Biochemist: The target is a phage tail protein from Bacteroidota: MHLRKTYRIELNGVKIGTTDFEFADTPMGVIHGKINFENLESPYELFKSHCKKHNVVINQDNKEFKFIDTQVIPELKVYLENGTELNGWGGAITGMEKDDFEIQFGGITSELMQKEFKHHYDKYYGTE

The starting design is a 75-residue minibinder: SAEIERQILESRKLFWKTRHDNYREVFDKKIEIRIAKRASPAKAKALQAELKQMKADQKEYLDNLYADFPEKYFN

A model of the two together, with the target as the first chain:
């Protein structure tokens, strides 16, 4: 039985929510999942404001539906349950409205995928 | 070797870009669904089926890009 893990997401050192990283592109070193925000009125405005201030490229911005898609946000950090920072190329944000947001985190080594994300590794390579 | 590492990095960057493009397509379809729900539950349901097919097609495309990835160097 696979033990579900929850990962803390911080922006500029402030916790904004969590993700379970329930999906993976295993051989490409990418994991992704839904963001569960904590007491955040507008994720759209938060990420848009941050990206403009910090010169992070915004690939898509639709204000009517509060839709935003970003490149990697260097100040967006992910932490394991033991408090260790998740290493990789970083996370990017795609989402709309109040709570339909996903994080994509890239640059996960094969070793880290196999040890920390074993469920994803075994599913893709047929060892489950 | 440095050349093999560069090839791996280049392939992973292409997948990364493709993943981003795919997410934008998915959210564009989600917006169509939201608009349709205002007027026609039947149209919204048809668009939801299109979204499911779009995600399947996106996965197939990414799997085909994987065929050019030097997998033995990933492991």
């Amino acid at each position: 039985m696979h033990l579900r893990k929850t990962y803390r997401i911080e922006l500029n050192g402030v916790k904004i929510g969590t993700t379970d990283f329930e999906f993976a592109d295993t051989p490409m070193g990418v994991i992704h999942g839904k963001i569960n925000f904590e007491n955040l009125e507008s994720p759209y405005e938060l990420f848009k404001s941050h990206c403009k201030k910090h010169n992070v490229v915004i690939n898509q911005d639709n204000k009517e539906f509060k839709f935003i898609d970003t490149q990697v946000i260097p100040e967006l950090k992910v932490y394991l349950e033991n408090g260790t920072e998740l290493n990789g190329w970083g996370g990017a944000i795609t989402g709309m409205e109040k709570d339909d947001f996903e994080i994509q985190f890239g640059g996960i080594t094969s070793e880290l995928m196999q040890k920390e994300f074993k469920h994803h590794y075994d599913k893709y390579y047929g060892t489950e | 070797s440095a050349e093999i590492e560069r090839q791996i990095l280049e392939s992973r960057k292409l997948f990364w870009k493709t993943r981003h493009d795919n997410y934008r397509e998915v959210f564009d379809k989600k917006i169509e669904i939201r608009i349709a729900k205002r007027a026609s539950p039947a149209k919204a349901k048809a668009l939801q089926a299109e979204l499911k097919q779009m995600k399947a097609d996106q996965k197939e495309y990414l799997d085909n890009l994987y065929a050019d990835f030097p997998e033995k160097y990933f492991n």

Where do they meet?

Structural biologist: The binder's first helix lies across the target's strands, from Trp89 to the loop bearing Phe65. Its second helix reaches target Pro27 and Met28. All structures and outcomes here come from computation, not from an assay.

Biochemist: What does the binder swap K30Y do?

Structural biologist: Lys30 rests against target Met96 and forms a salt bridge with Asp100. The mutant is predicted to bind far worse. No reliable pose emerges, but losing the charge pair is a plausible cause.

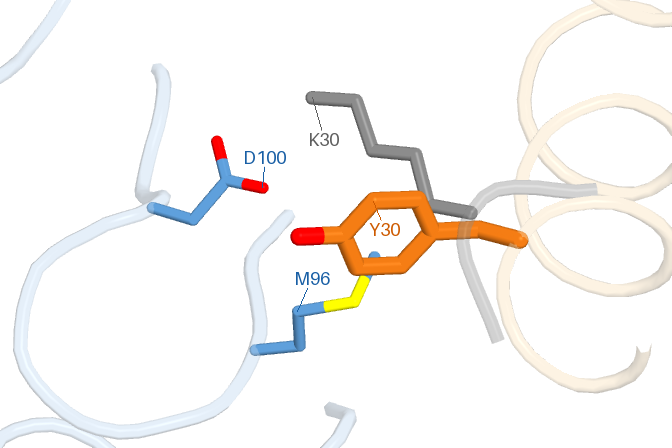
K30Y beside target Met96 and Asp100, with the old side chain gray, the new orange and target residues blue. The close-ups each come from a single predicted structure, whose polar contacts are dashed; the text counts only contacts that most of the models share.

Biochemist: And R12V, R19E and F74T together?

Structural biologist: Arg12 hydrogen-bonds to the target backbone at Met28 and Ile108, Arg19 pairs with target Asp25, and Phe74 touches target Pro27. Predicted affinity falls. The placement is uncertain; Glu19 might repel Asp25, but no swap can be singled out.

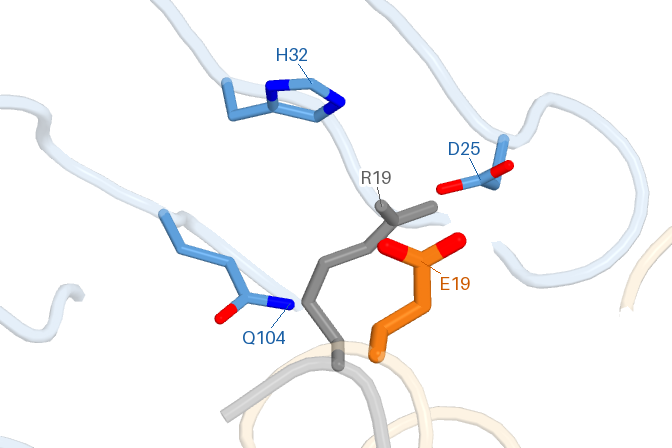
R19E near target Asp25, His32 and Gln104.

Biochemist: What about W16H, H20Y and R34M?

Structural biologist: Trp16 covers target Val30 and Gln104 through Gly106, His20 grazes target Asp69, and Arg34 meets target Phe65 and Glu97. The trio is predicted to weaken binding greatly. Without a dependable pose, the cause stays open.

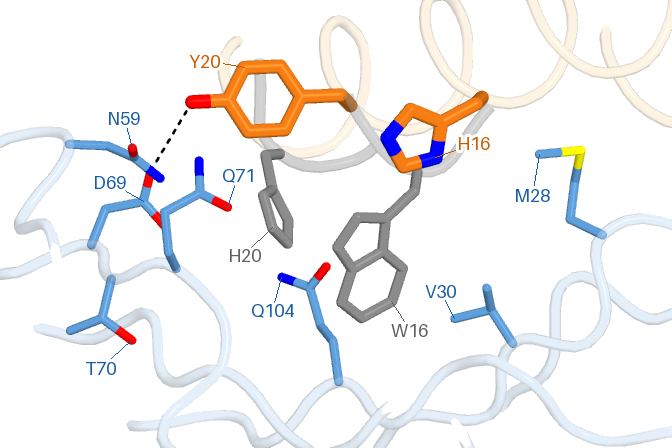
W16H and H20Y near target Val30, Asp69 and Gln104.

Biochemist: How does Y23L fare?

Structural biologist: Tyr23 hydrogen-bonds to target His32 and Glu102 and touches Thr94 and Gln104. Predicted affinity rises, making this the running best. Leucine still touches all but His32, which binder Arg19 now engages, perhaps because the smaller neighbour leaves room.

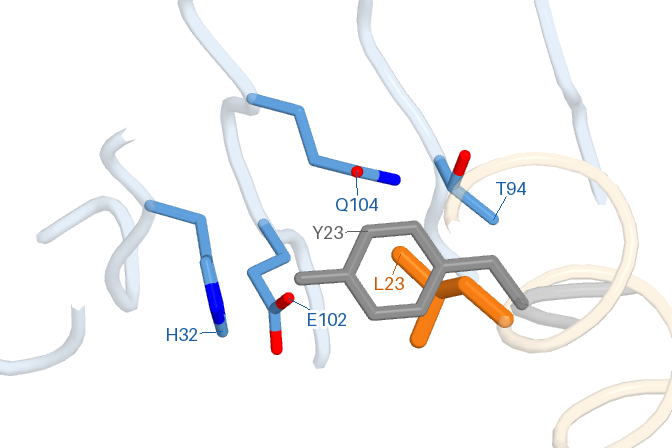
Y23L among target His32, Thr94, Glu102 and Gln104.

Biochemist: And H20N on that background?

Structural biologist: Here His20 hydrogen-bonds to target Asp69, Thr94 and the Thr70 backbone. Predicted binding hardly changes, so histidine stays. Asparagine bonds to target Gln104 instead, which may compensate.

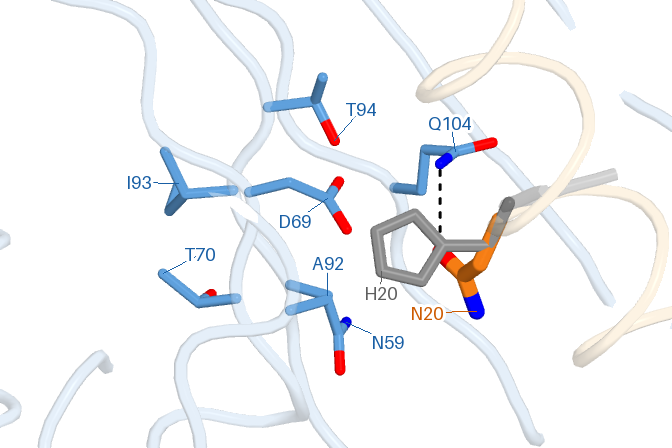
H20N near target Asp69, Thr70, Thr94 and Gln104.

Biochemist: What happens with R38Y?

Structural biologist: Arg38 pairs with target Glu64 and leans on Phe65. Predicted affinity falls sharply. Tyrosine finds no lasting partner, and the binder shifts, losing contacts with distant target Trp89. The salt bridge probably helps position the whole helix.

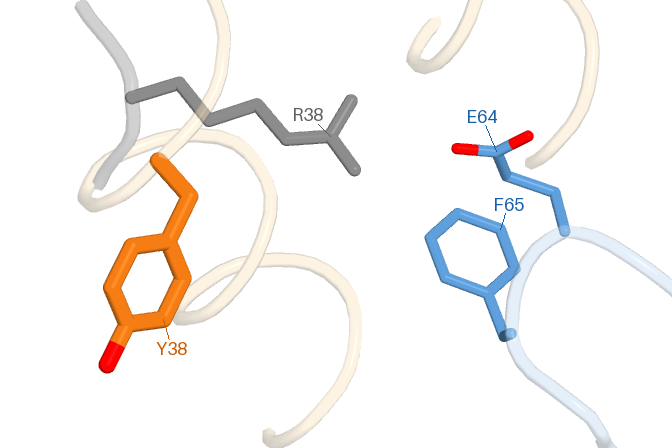
R38Y beside target Glu64 and Phe65.

Biochemist: And R12W, L23Q and F69L?

Structural biologist: Arg12 lies against target Met28 and Trp89, Leu23 against target Thr94, Glu102 and Gln104, and Phe69 against Met28. This mutant is predicted to bind worse. Trp12 keeps both partners, but Gln23 trades its packing for a hydrogen bond to Gln104, and Leu69 scarcely reaches Met28. Reduced nonpolar contact may be responsible.

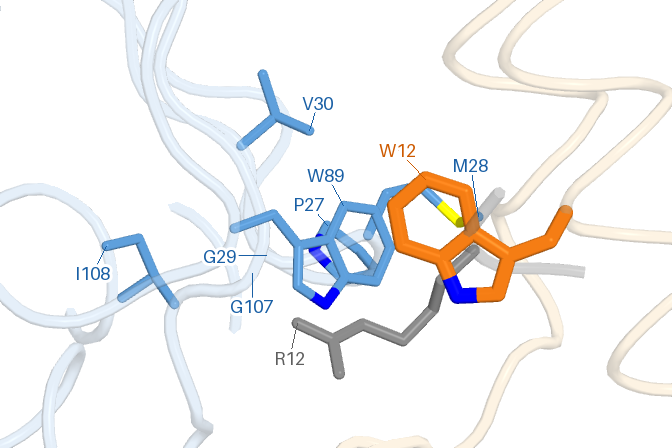
R12W near target Met28 and Trp89.

Biochemist: What does I31W do?

Structural biologist: Ile31 nestles among target Asn62, Phe65, Phe67 and Met96. The swap is predicted to weaken binding severely. Tryptophan retains only Phe65, suggesting that it is too bulky for this largely hydrophobic hollow.

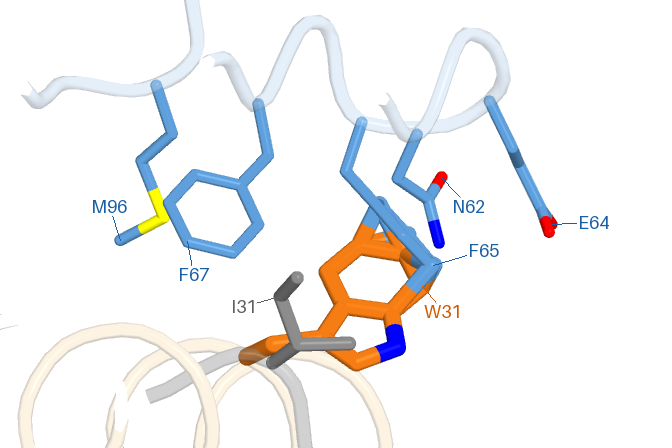
I31W among target Asn62, Phe65, Phe67 and Met96.

Biochemist: How about H20Y, F27V and F69M?

Structural biologist: His20 bonds to target Asp69, Thr70 and Thr94; Phe27 spans target Phe67, Thr94, Gly95, Met96 and Asp100; Phe69 touches target Met28. Predicted affinity falls. In a shifted pose, Tyr20 loses those bonds, Val27 keeps only Phe67, and Met69 has no stable contact. Any of these losses could contribute.

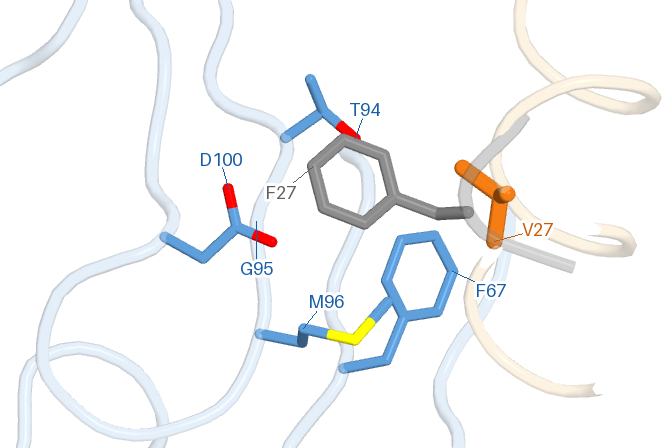
F27V near target Phe67, Thr94 and Met96.

Biochemist: And W16F?

Structural biologist: Trp16 sits among target Val30, Val72, Trp89 and Gln104 through Gly106. The mutant is predicted to bind far better and becomes the running best. Phenylalanine keeps those partners and adds a backbone hydrogen bond with Gln104, while binder Arg19 gains a salt bridge to target Glu102. The smaller ring may let the helix settle more comfortably.

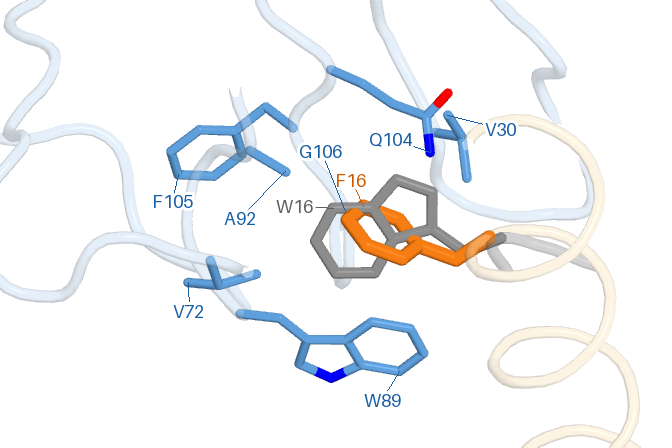
W16F among target Val30, Val72, Trp89 and Gln104.

Biochemist: What about D28N, Y66K and P70V?

Structural biologist: Asp28 hydrogen-bonds to target Gln60; Tyr66 bonds to target Asp25 and touches Pro27, Met28 and Tyr124; Pro70 has no regular partner. Together the swaps are predicted to strengthen binding, and all are carried forward. Asn28 keeps its bond, Lys66 keeps its neighbours and forms a salt bridge with Asp25, and Val70 reaches Pro27. Better charge matching and added packing may both help, though their shares are unknown.

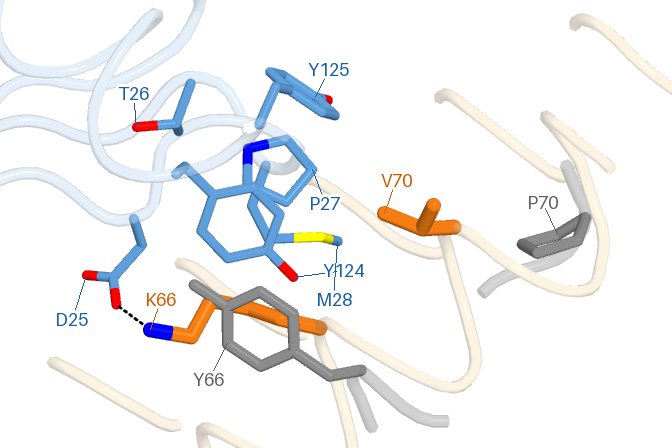
Y66K and P70V near target Asp25, Pro27, Met28 and Tyr124.

Biochemist: How does F27Q fare?

Structural biologist: Phe27 covers the target patch around Phe67, Gly95 and Met96. Predicted affinity holds level, and phenylalanine stays. Glutamine still touches Phe67 and Met96, and its hydrogen bond to target Asp100 may offset the missing ring.

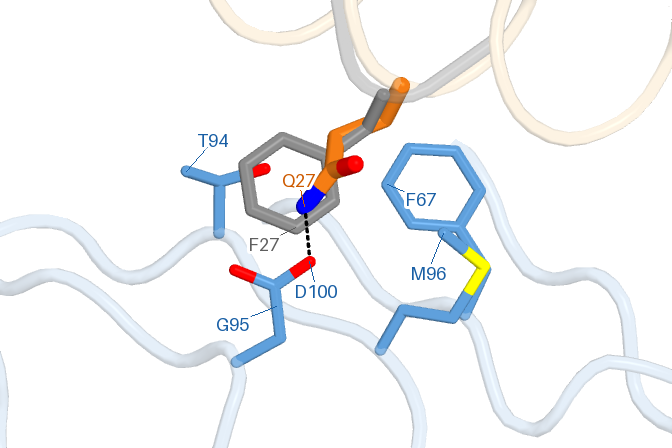
F27Q beside target Phe67, Met96 and Asp100.

Biochemist: And R34K?

Structural biologist: Arg34 lies along target Phe65 and Met96 and pairs with Glu97. The mutant is predicted to bind about as well, so arginine remains. Lysine preserves the salt bridge and most packing, suggesting that either long, positive side chain serves.

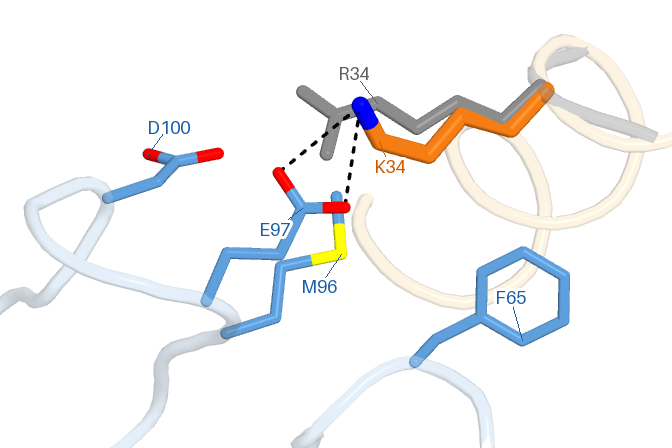
R34K beside target Phe65, Met96 and Glu97.

Biochemist: What happens with R24E?

Structural biologist: Arg24 touches target Asn59, Gln60 and Phe67 and forms a salt bridge with Asp69. Predicted binding is essentially unchanged, and the swap is not kept. Glutamate sits near the like-charged Asp69 but hydrogen-bonds to Gln60, possibly balancing the cost.

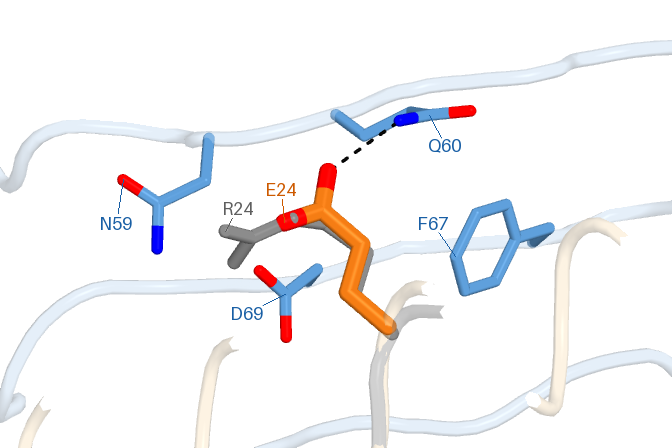
R24E near target Gln60 and Asp69.

Biochemist: And R34K combined with I4T and F74L?

Structural biologist: Arg34 pairs with target Glu97, while Ile4 and Phe74 have no consistent partners here. Predicted affinity stays similar, so the running best stands. Lys34 keeps the pairing, Thr4 remains free, and Leu74 only brushes target Pro27 and Tyr125, which probably explains the tolerance.

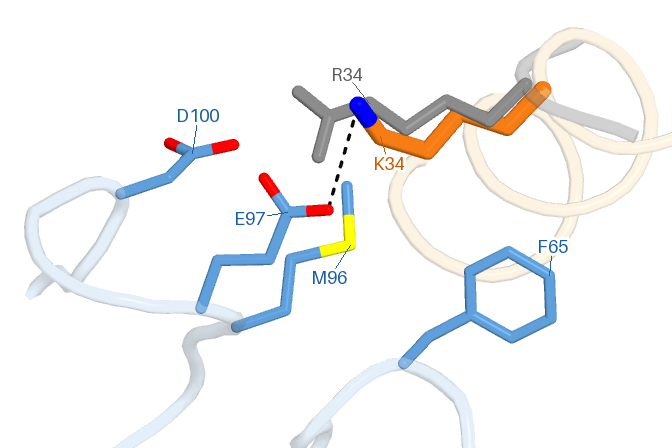
R34K near target Phe65, Met96 and Glu97.

Biochemist: What about H20Q, F27Y and K52E?

Structural biologist: His20 bonds to target Asp69, Thr70 and Thr94, Phe27 covers the target's Met96 patch, and Lys52 lacks a steady partner. There is little change in predicted binding, and none is retained. Gln20 keeps the Asp69 and Thr70 bonds, Tyr27 keeps the packing and bonds to target Asp100, and Glu52 stays unengaged. The main interactions seem preserved.

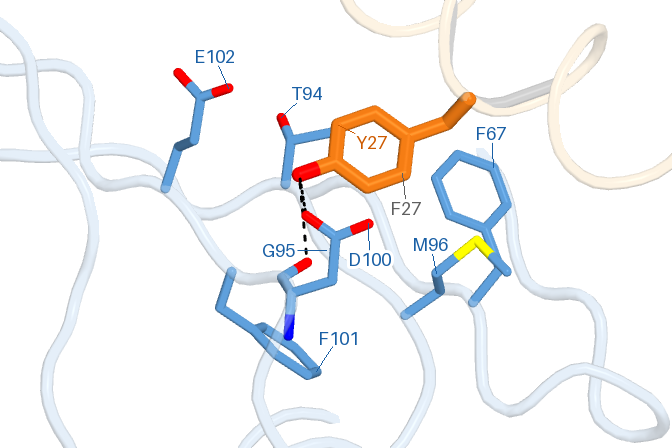
F27Y among target Phe67, Met96 and Asp100.

Biochemist: What does F16A do?

Structural biologist: Phe16 contacts target Val30, Val72, Trp89, Ala92 and Gln104 through Gly106. Surprisingly, predicted affinity is about the same, though phenylalanine stays. Alanine keeps only the backbone bond with Gln104, so packing doesn't explain this. Perhaps W16F helped mainly by removing tryptophan's bulk.

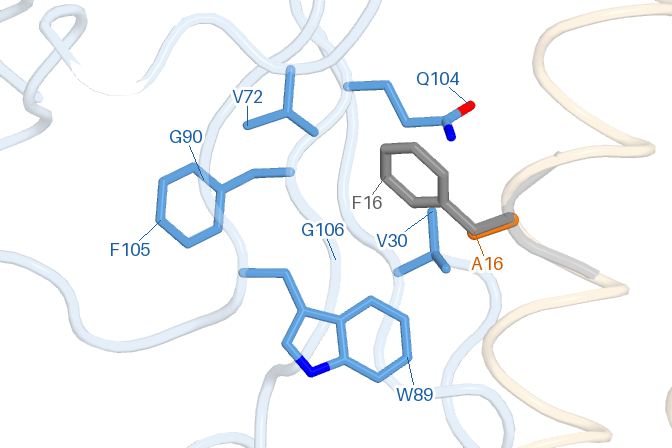
F16A among target Val30, Val72, Trp89 and Gln104.

Biochemist: And A67K?

Structural biologist: Ala67 just skims target Tyr124. The swap leaves predicted binding much as it was and is not adopted. Lysine also only grazes Tyr124, suggesting a peripheral position.

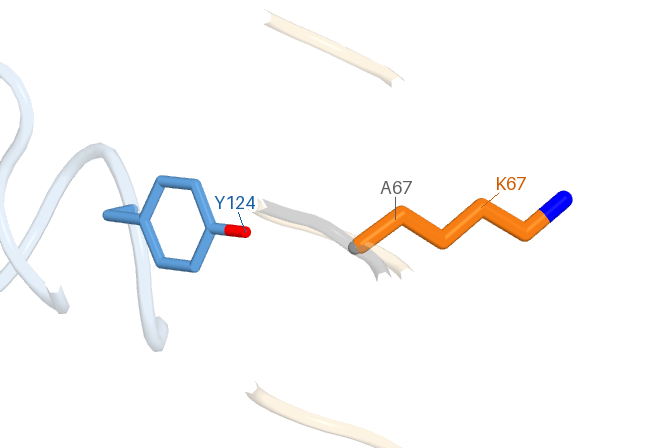
A67K beside target Tyr124.

Biochemist: Which design is best overall?

Structural biologist: The one carrying W16F, Y23L, D28N, Y66K and P70V, which is predicted to bind far better than the start: SAEIERQILESRKLFFKTRHDNLREVFNKKIEIRIAKRASPAKAKALQAELKQMKADQKEYLDNLKADFVEKYFN

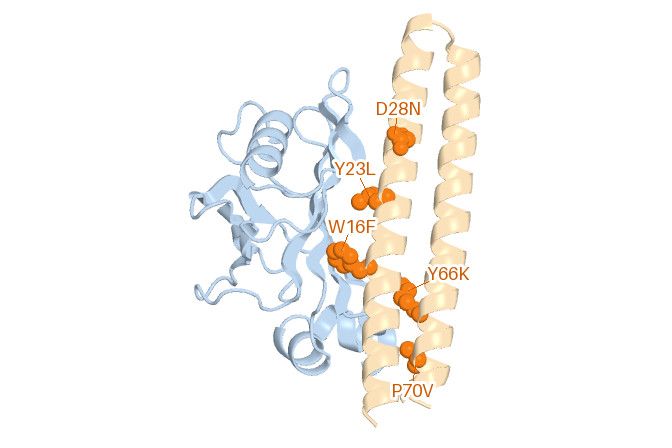
The final complex, with the target pale blue, the binder pale orange and side chains differing from the start as orange spheres.

Biochemist: So what does this target want from a binder?

Structural biologist: The predictions favor positive side chains at binder positions 30, 34 and 38, facing target Asp100, Glu97 and Glu64, with a compact hydrophobic Ile31 beside target Phe65. Along the strands they prefer leucine to tyrosine at binder position 23, and phenylalanine or even alanine to tryptophan at 16. They also favor Lys66 and Val70 near target Asp25 and Pro27, though only as a set with binder Asn28.

Binder position 20 accepts histidine, asparagine or glutamine for hydrogen bonding, 27 takes phenylalanine, tyrosine or glutamine, and 24 tolerates charge reversal. The clearest things to avoid are tryptophan at 16 or 31 and tyrosine in place of the charges at 30 or 38.